Antibody Fv replacements at the surface of a bacterial acyltransferase

Target, a bacterial acyltransferase (residues cited without a prefix): MQYKAGIRKEKENIITAPIIINDFVWINFNAIILKGVTIGEGAIIAAGAVVTKDVPPFTLVGGNPARVIKQLPH

Starting Fv (heavy chain H: and light chain L:, each numbered sequentially): VH: EVQLVESGGGLVQPGGSLRLSCAASGFTFSSYAMHWVRQAPGQGLEWVAYIYISSGSTSYADSVKGRFTISADTSKNTAYLQMNSLRAEDTAVYYCARGLGGSRRPPEAVSLAYWGQGTLVTVSS VL: DIQMTQSPSSLSASVGDRVTITCRASQSIANFIAWYQQKPGKAPKLLIYSASRLASGVPSRFSGSRSGTDFTLTISSLQPEDFATYYCQQFDFLTDVSTFGQGTKVEIK

Backbone model:
């Protein structure tokens, strides 16, 4: 599944920290993304990953907790 | 209109070398990844290599690593496949292909939406 | 390392039949699946990308789906122009390597 988004939730952030998903992110099956995380442009979230921290752009992350696996060409 | 035109195929002896060209037009060349895919006579498709034009990042199938080199020249909108130490099993039609989307869209960069018509390489004594 | 097992290798079907072709991809946490159609003497044509997304200009009778590592191409009502060979492709972003399945030839009868 792919996302193309820049999300602004100023009022909703008072209650919960936002999840920000930048352009061209690909999130694989059964990934979990915690509140307050920003996912950089062109990142790939591996299947089953539990994302607890910001993901740099053009980066493949995976595992629980998710860690950088490699940089992606772009 | 996207166009890819392969050239440089021909007959070569085992152990020889050949350079294929893929002339591209109709799109911003540096924004895409280019791939080579080959098909031996009567056989299925085999992915060979890619290059992300802007970054220069490359990858190769195990069957060609160390023998083939993919490259690109942005001033000529052309990708190349340098094939060295050729073997009979390298005999195939070689296609160049472009991703569906630009290189900043990872799944689309590896989805091969545009293909040339192929150039035949025959490796024989 | 990367393997794509495609089945069946060939099938015979009549116009109007529902046709299903399956690929089993290697285990990967970041793999990508596409489907191609190829007619004799022609370059392959992209049908499906990202396992289930229909490429532009491809008829809606084609669809793709995923169950775990099994990927399926379905033609809901086979048409005369659909007699061709079909290939699945896996790209593994972990290893940066792509592999095609062996192909499925769809024949009329």
């Amino acid at each position: 599944m792919q996302y193309k988004a820049g999300i602004r939730k100023e009022k909703e952030n008072i209650i919960t920290a936002p999840i920000i998903i930048n352009d061209f992110v690909w999130i694989n099956f059964n990934a979990i993304i915690l509140k307050g995380v920003t996912i950089g442009e062109g990142a790939i979230i591996a299947a089953g990953a539990v994302v607890t921290k910001d993901v740099p752009p053009f980066t493949l992350v995976g595992g629980n907790p998710a860690r950088v696996i490699k940089q992606l060409p772009h | 209109e996207v166009q890819l035109v392969e050239s440089g195929g021909g007959l070569v002896q085992p152990g020889g070398s050949l350079r294929l060209s893929c002339a591209a037009s109709g799109f911003t060349f540096s924004s895409y990844a280019m791939h080579w895919v080959r098909q031996a006579p009567g056989q299925g498709l085999e992915w060979v290599a890619y290059i992300y034009i802007s970054s220069g990042s490359t990858s190769y199938a195990d069957s060609v690593k160390g023998r083939f080199t993919i490259s690109a020249d942005t001033s000529k909108n052309t990708a190349y496949l340098q094939m060295n130490s050729l073997r009979a099993e390298d005999t195939a039609v070689y296609y160049c292909a472009r991703g569906l989307g630009g290189s900043r869209r990872p799944p689309e960069a590896v989805s091969l939406a545009y293909w040339g018509q192929g150039t035949l390489v025959t490796v024989s004594s | 390392d990367i393997q794509m097992t495609q089945s069946p290798s060939s099938l015979s079907a009549s116009v109007g039949d529902r046709v299903t072709i399956t690929c089993r991809a290697s285990q990967s946490i970041a793999n990508f699946i596409a489907w191609y159609q190829q007619k004799p003497g022609k370059a392959p044509k992209l049908l499906i990308y990202s396992a289930s997304r229909l490429a532009s200009g491809v008829p809606s009778r084609f669809s793709g789906s995923r169950s775990g590592t099994d990927f399926t191409l379905t033609i809901s009502s086979l048409q005369p122009e659909d007699f061709a060979t079909y290939y699945c492709q896996q790209f593994d972003f972990l290893t940066d390597v792509s592999t095609f399945g062996q192909g499925t030839k769809v024949e009329i009868k």

Every structure and binding outcome described here was predicted by computation, and none was measured.

1. L:L94->D was predicted to be severely damaging, and the starting design remained the template. The leucine, in CDR-L3, had only grazed L60, I69 and K70. With aspartate the complex could not be placed reliably, so no new contacts could be read. A carboxylate is costly to strip of water and may have been ill suited to the nonpolar L60 and I69, despite the nearby lysine.

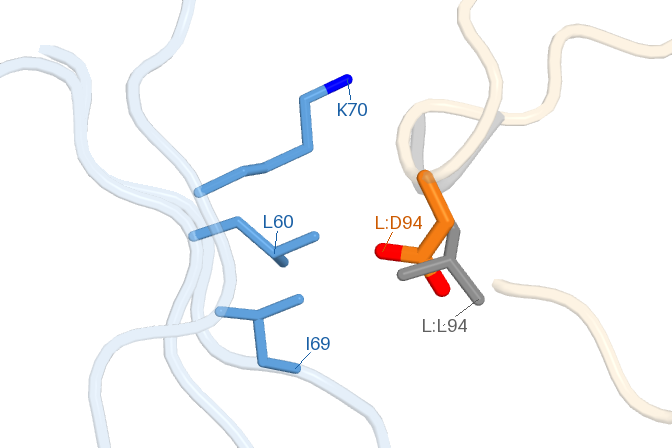
L:L94->D, laid onto the earlier design's pose near L60, I69 and K70, with the old side chain gray, the new one orange and target residues blue. Here and below, any dashes link polar atoms that lie close in one sampled model; the text follows the consensus of the predictions, so the two can differ.

2. H:S103->Y scored far below the template and was dropped. The serine, in CDR-H3, had rested against H74, the target's last residue, whereas the tyrosine variant yielded no dependable binding geometry. The site may have been too confined for an aromatic ring.

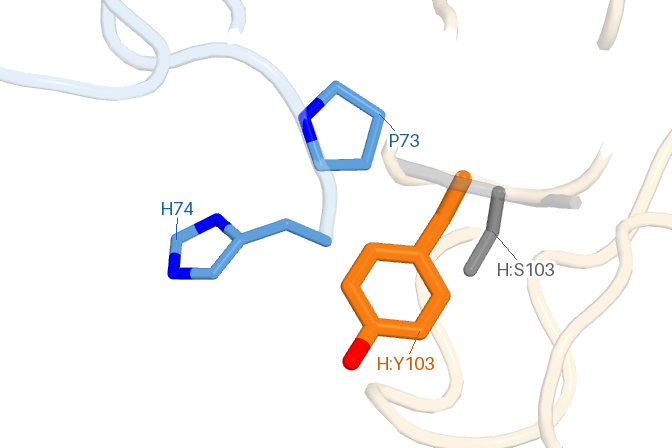
H:S103->Y beside target P73 and H74.

3. H:S57->R + L:L94->S made binding less likely, by the model, and neither replacement was kept. In CDR-H2, arginine preserved the serine's packing on P73 and hydrogen-bonded to the Q71 backbone, but brought a positive charge close to K70. L:S94 brushed L60 and K70 without reaching I69. Elsewhere L:F93 gained L72, while H:Y52 lost H74 and L:I29 lost its packing on A46. Charge repulsion and removal of the leucine were both plausible causes, and their effects could not be separated.

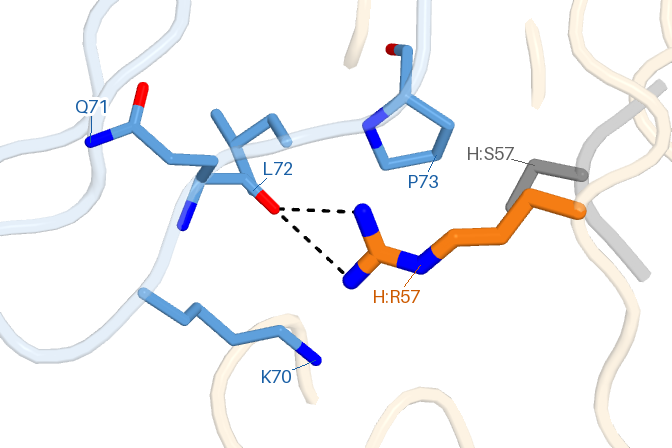
H:S57->R with target K70, Q71, L72 and P73.

4. H:R104->Q was predicted to be deleterious, so arginine stayed. This CDR-H3 residue had both packed on F58 and formed a salt bridge with E41. Neutral glutamine retained only the packing, and H:P106 lost contact with I44, although L:L94 settled against L60. The comparison suggested that the charge pair contributed something that packing alone could not supply.

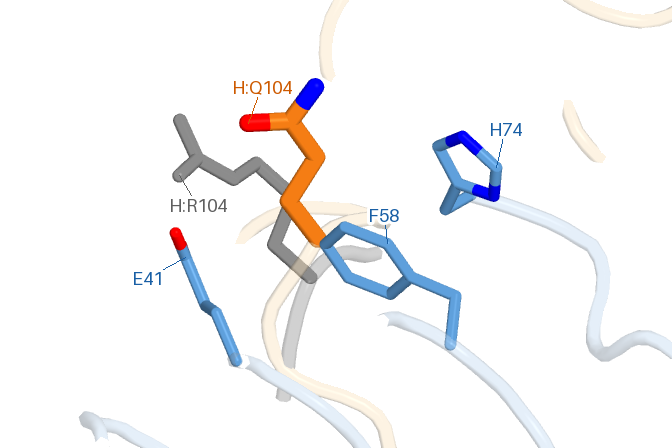
H:R104->Q with target E41, F58 and H74.

5. H:R105->M was tolerated in the prediction, scoring about level with the template, which was retained. Methionine lay against F24 just as the CDR-H3 arginine had. Unlike its neighbor H:R104, this arginine had formed no salt bridge, and its charge appeared dispensable.

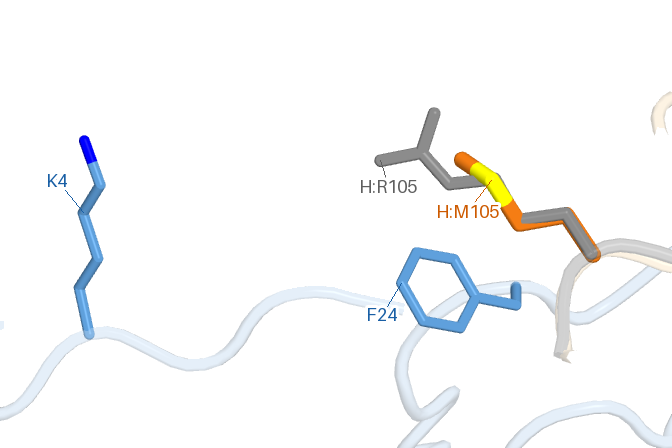
H:R105->M with target K4 and F24.

6. H:R105->N was predicted to be advantageous, and the variant became the template. Asparagine maintained the contact with F24, while H:R104 now also packed on that ring and L:F93 reached L72. Since arginine, methionine and asparagine all touched F24, the gain may have come from a shorter side chain allowing its neighbors to fit better.

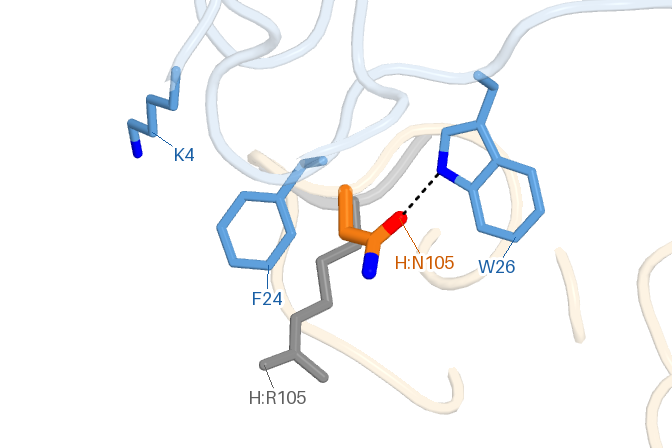
H:R105->N with target K4, F24 and W26.

7. L:I29->F scored above the template and was carried forward. In CDR-L1, isoleucine had packed on A46, with hydrogen bonds from its backbone to N28 and to the A47 backbone. Phenylalanine kept the A46 and A47 interactions and extended to I69, giving up the N28 bond. L:F93 gained W26, and L:L94 formed a backbone hydrogen bond to K70. Packing was lost between L:A30 and L60, L:S50 and W26, and L:F93 and L72. The larger ring probably covered this nonpolar patch well enough to outweigh the losses.

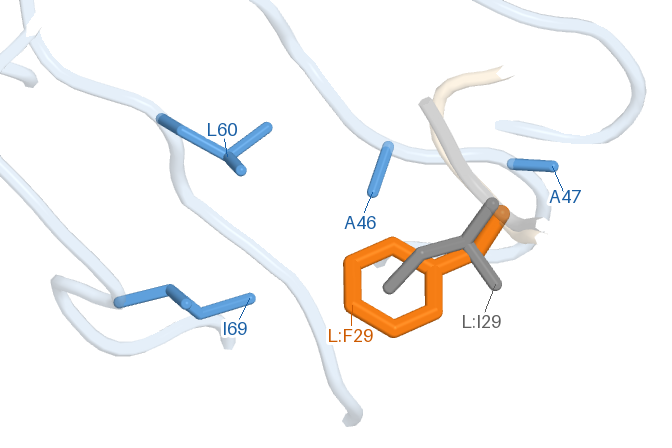
L:I29->F with target A46, A47, L60 and I69.

8. H:N105->Y was much less likely to bind, by the model, and was discarded. Tyrosine packed on F24 as asparagine had, but H:P106 lost G42, while L:A30 regained L60. Pairing aromatic rings brought no evident benefit. The rigid bulk may have disturbed CDR-H3 in a way that flexible arginine and methionine had not.

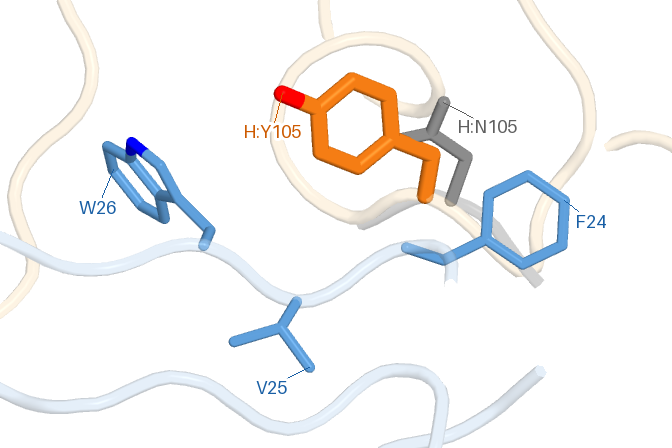
H:N105->Y with target F24, V25 and W26.

9. H:N105->E was predicted to be strongly deleterious, and asparagine was again retained. Glutamate still touched F24, but H:R104 no longer did. Added packing of L:F29 on A47 and L:A30 on L60 did not compensate. An unpaired negative charge beside the aromatic ring may have been unfavorable, though the contacts accounted poorly for so large a decline.

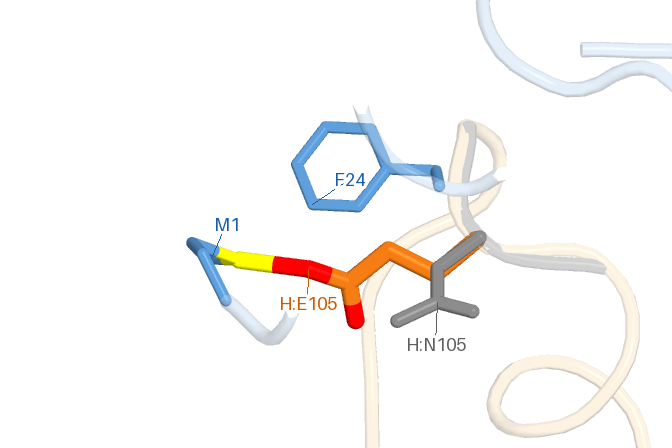
H:N105->E with target M1 and F24.

10. L:D96->E scored below the template and was not adopted. The CDR-L3 aspartate had formed a salt bridge with K70. Glutamate preserved it and added packing on K70 and P73, while L:A30 gained L60 and L:F93 gained L72. The contacts therefore did not explain the result. One possibility was that the longer, more flexible side chain paid more to hold the same charge pair in place.

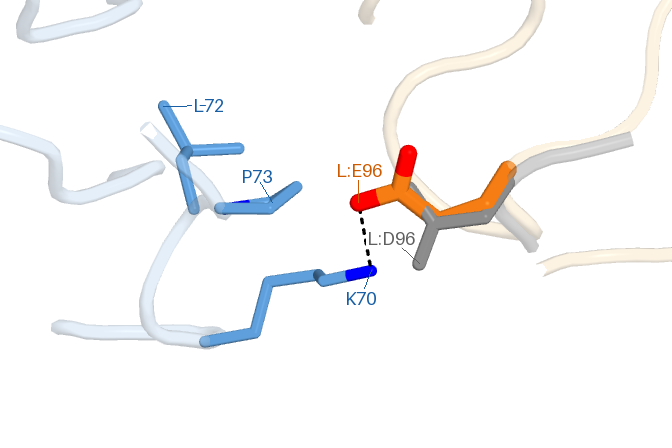
L:D96->E with target K70, L72 and P73.

11. H:S57->T was predicted to be neutral, leaving the template unchanged. Threonine sat against P73 as serine had, and no other contacts shifted. This CDR-H2 position apparently had room for an extra methyl group but gained nothing from it.

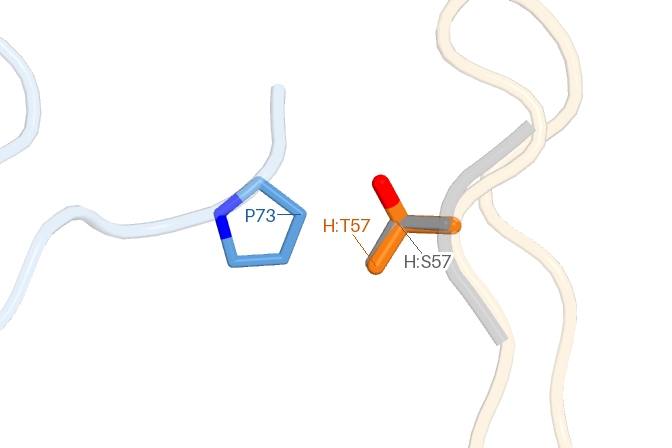
H:S57->T beside target P73.

12. L:L94->N fell far below the template in the prediction and was rejected. The leucine's backbone hydrogen bond to K70 disappeared, and asparagine only skimmed L60, I69 and K70. L:F93 exchanged W26 for L72, while L:S28 gained target F29 and L:F32 gained I44. Asparagine is close to leucine in size and carries no charge, so polarity itself seemed unwelcome here, consistent with the aspartate and serine variants.

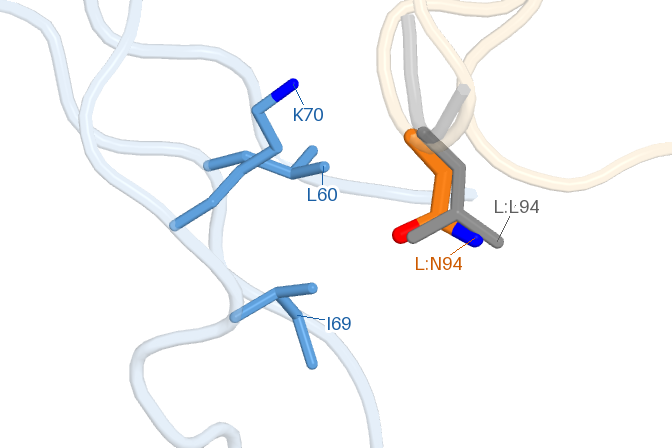
L:L94->N with target L60, I69 and K70.

13. L:S50->I was predicted to be beneficial and gave the next template. The CDR-L2 serine had made no persistent contact in the preceding template, whereas isoleucine packed on W26, with no changes elsewhere. The gain most likely came from laying a branched hydrocarbon against the broad indole ring, which H:P107 and L:F93 also contacted.

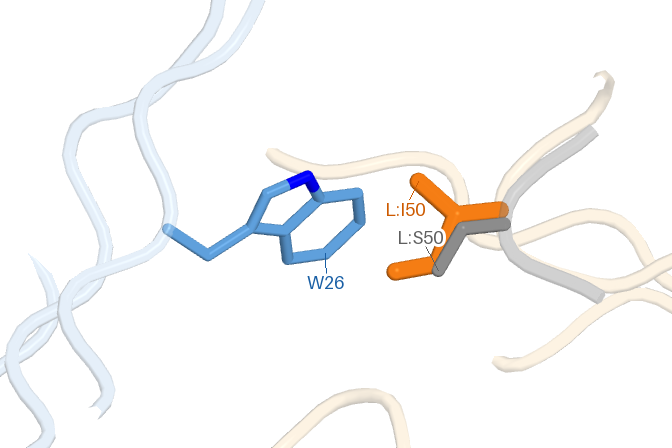
L:S50->I beside target W26.

14. L:S28->T + L:N31->L made binding more likely, by the model, and both CDR-L1 replacements entered the template. Threonine packed on target F29, where serine had lacked a stable contact. Leucine, like the asparagine before it, only grazed W26 and N28. Between the two sites, L:F29 gained G62 and L:A30 regained L60. The more hydrophobic loop may have seated more closely, but neither replacement was tested alone, so the credit belonged to the pair.

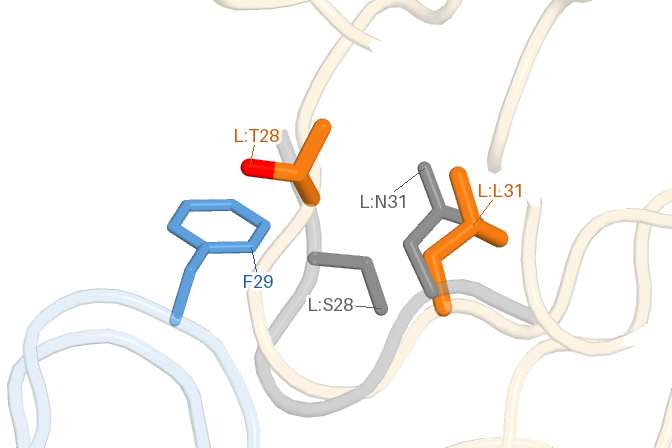
L:S28->T + L:N31->L, shown with target F29.

15. L:L94->W was predicted to be highly damaging, and leucine stayed. Tryptophan preserved the backbone hydrogen bond to K70, but L:F93 shifted from W26 to L72, and L:F29 from G62 to L60. Neither that bond nor hydrophobicity was therefore sufficient. Together with the polar replacements, this suggested that the position needed a nonpolar side chain of moderate size, perhaps to keep its neighbors in place.

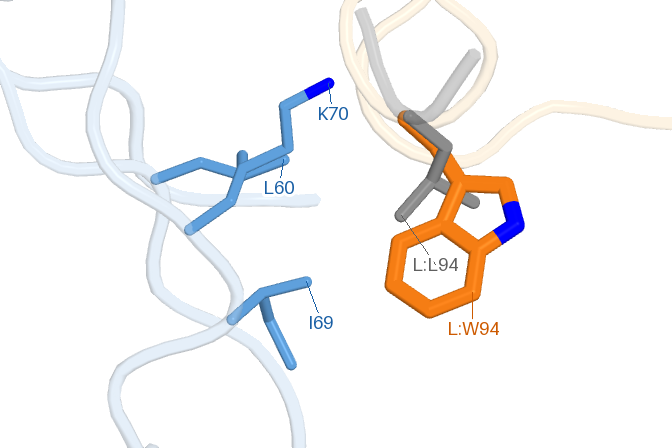
L:L94->W with target L60, I69 and K70.

16. H:S103->Y, repeated on the current template, again scored far lower and was not kept. Serine had packed on H74 and hydrogen-bonded to its backbone, whereas tyrosine retained only the packing. H:S55 picked up a hydrogen bond to the H74 backbone, but L:L94 lost its bond to K70. The failure on two templates pointed to a need for a small side chain, probably helped by a hydroxyl held close to the main chain.

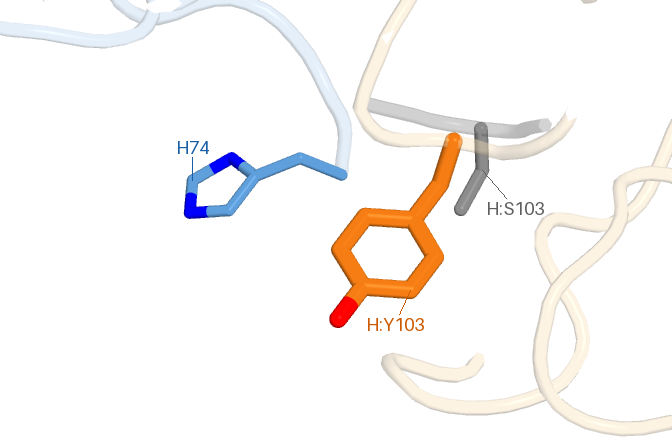
H:S103->Y beside target H74.

The best design overall was variant 14, which combined H:R105->N + L:S28->T + L:I29->F + L:N31->L + L:S50->I. It was predicted to be far more likely to bind than the starting Fv, and its interface was modelled with confidence.

Final Fv: VH: EVQLVESGGGLVQPGGSLRLSCAASGFTFSSYAMHWVRQAPGQGLEWVAYIYISSGSTSYADSVKGRFTISADTSKNTAYLQMNSLRAEDTAVYYCARGLGGSRNPPEAVSLAYWGQGTLVTVSS VL: DIQMTQSPSSLSASVGDRVTITCRASQTFALFIAWYQQKPGKAPKLLIYIASRLASGVPSRFSGSRSGTDFTLTISSLQPEDFATYYCQQFDFLTDVSTFGQGTKVEIK

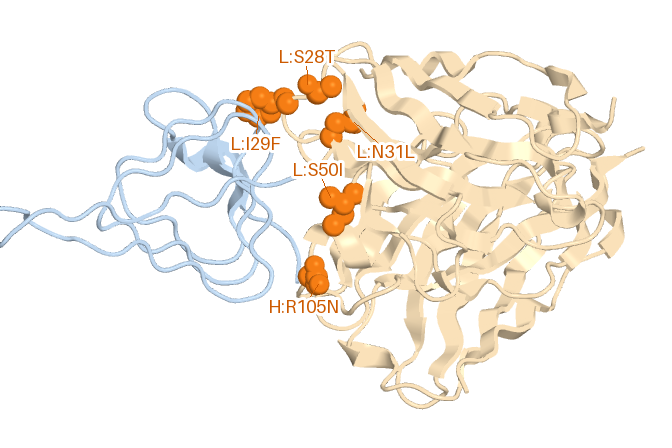
The whole final complex, with the target pale blue, the binder pale orange and side chains that differ from the start as orange spheres.

For this target, the predictions favored nonpolar coverage of a largely hydrophobic surface. Phenylalanine at L:29 lay on A46, G62 and I69, with its backbone bonded to A47, and isoleucine at L:50 joined H:P107, L:F32 and L:F93 around W26. Threonine at L:28 and leucine at L:31 were favored as a pair. H:P106 on G42 and I44, L:A30 on L60, L:R66 on target F29 and H:Y52 on P73 and H74 completed the packing, although these positions were never varied.

The predictions also favored matching the target's charges, with arginine at H:104 for E41 and aspartate rather than glutamate at L:96 for K70. Compact polar residues suited other sites: serine at H:103 against H74, asparagine at H:105 against F24, and serine or threonine at H:57 against P73. L:94 did best with leucine, despite its slight side-chain contact.

The replacements to avoid, by the model, were tyrosine at H:103, tyrosine or glutamate at H:105, polar or very bulky residues at L:94, removal of the charge at H:104, and possibly a positive charge near K70. Added contacts were not a reliable guide by themselves, since several variants gained them and still scored lower.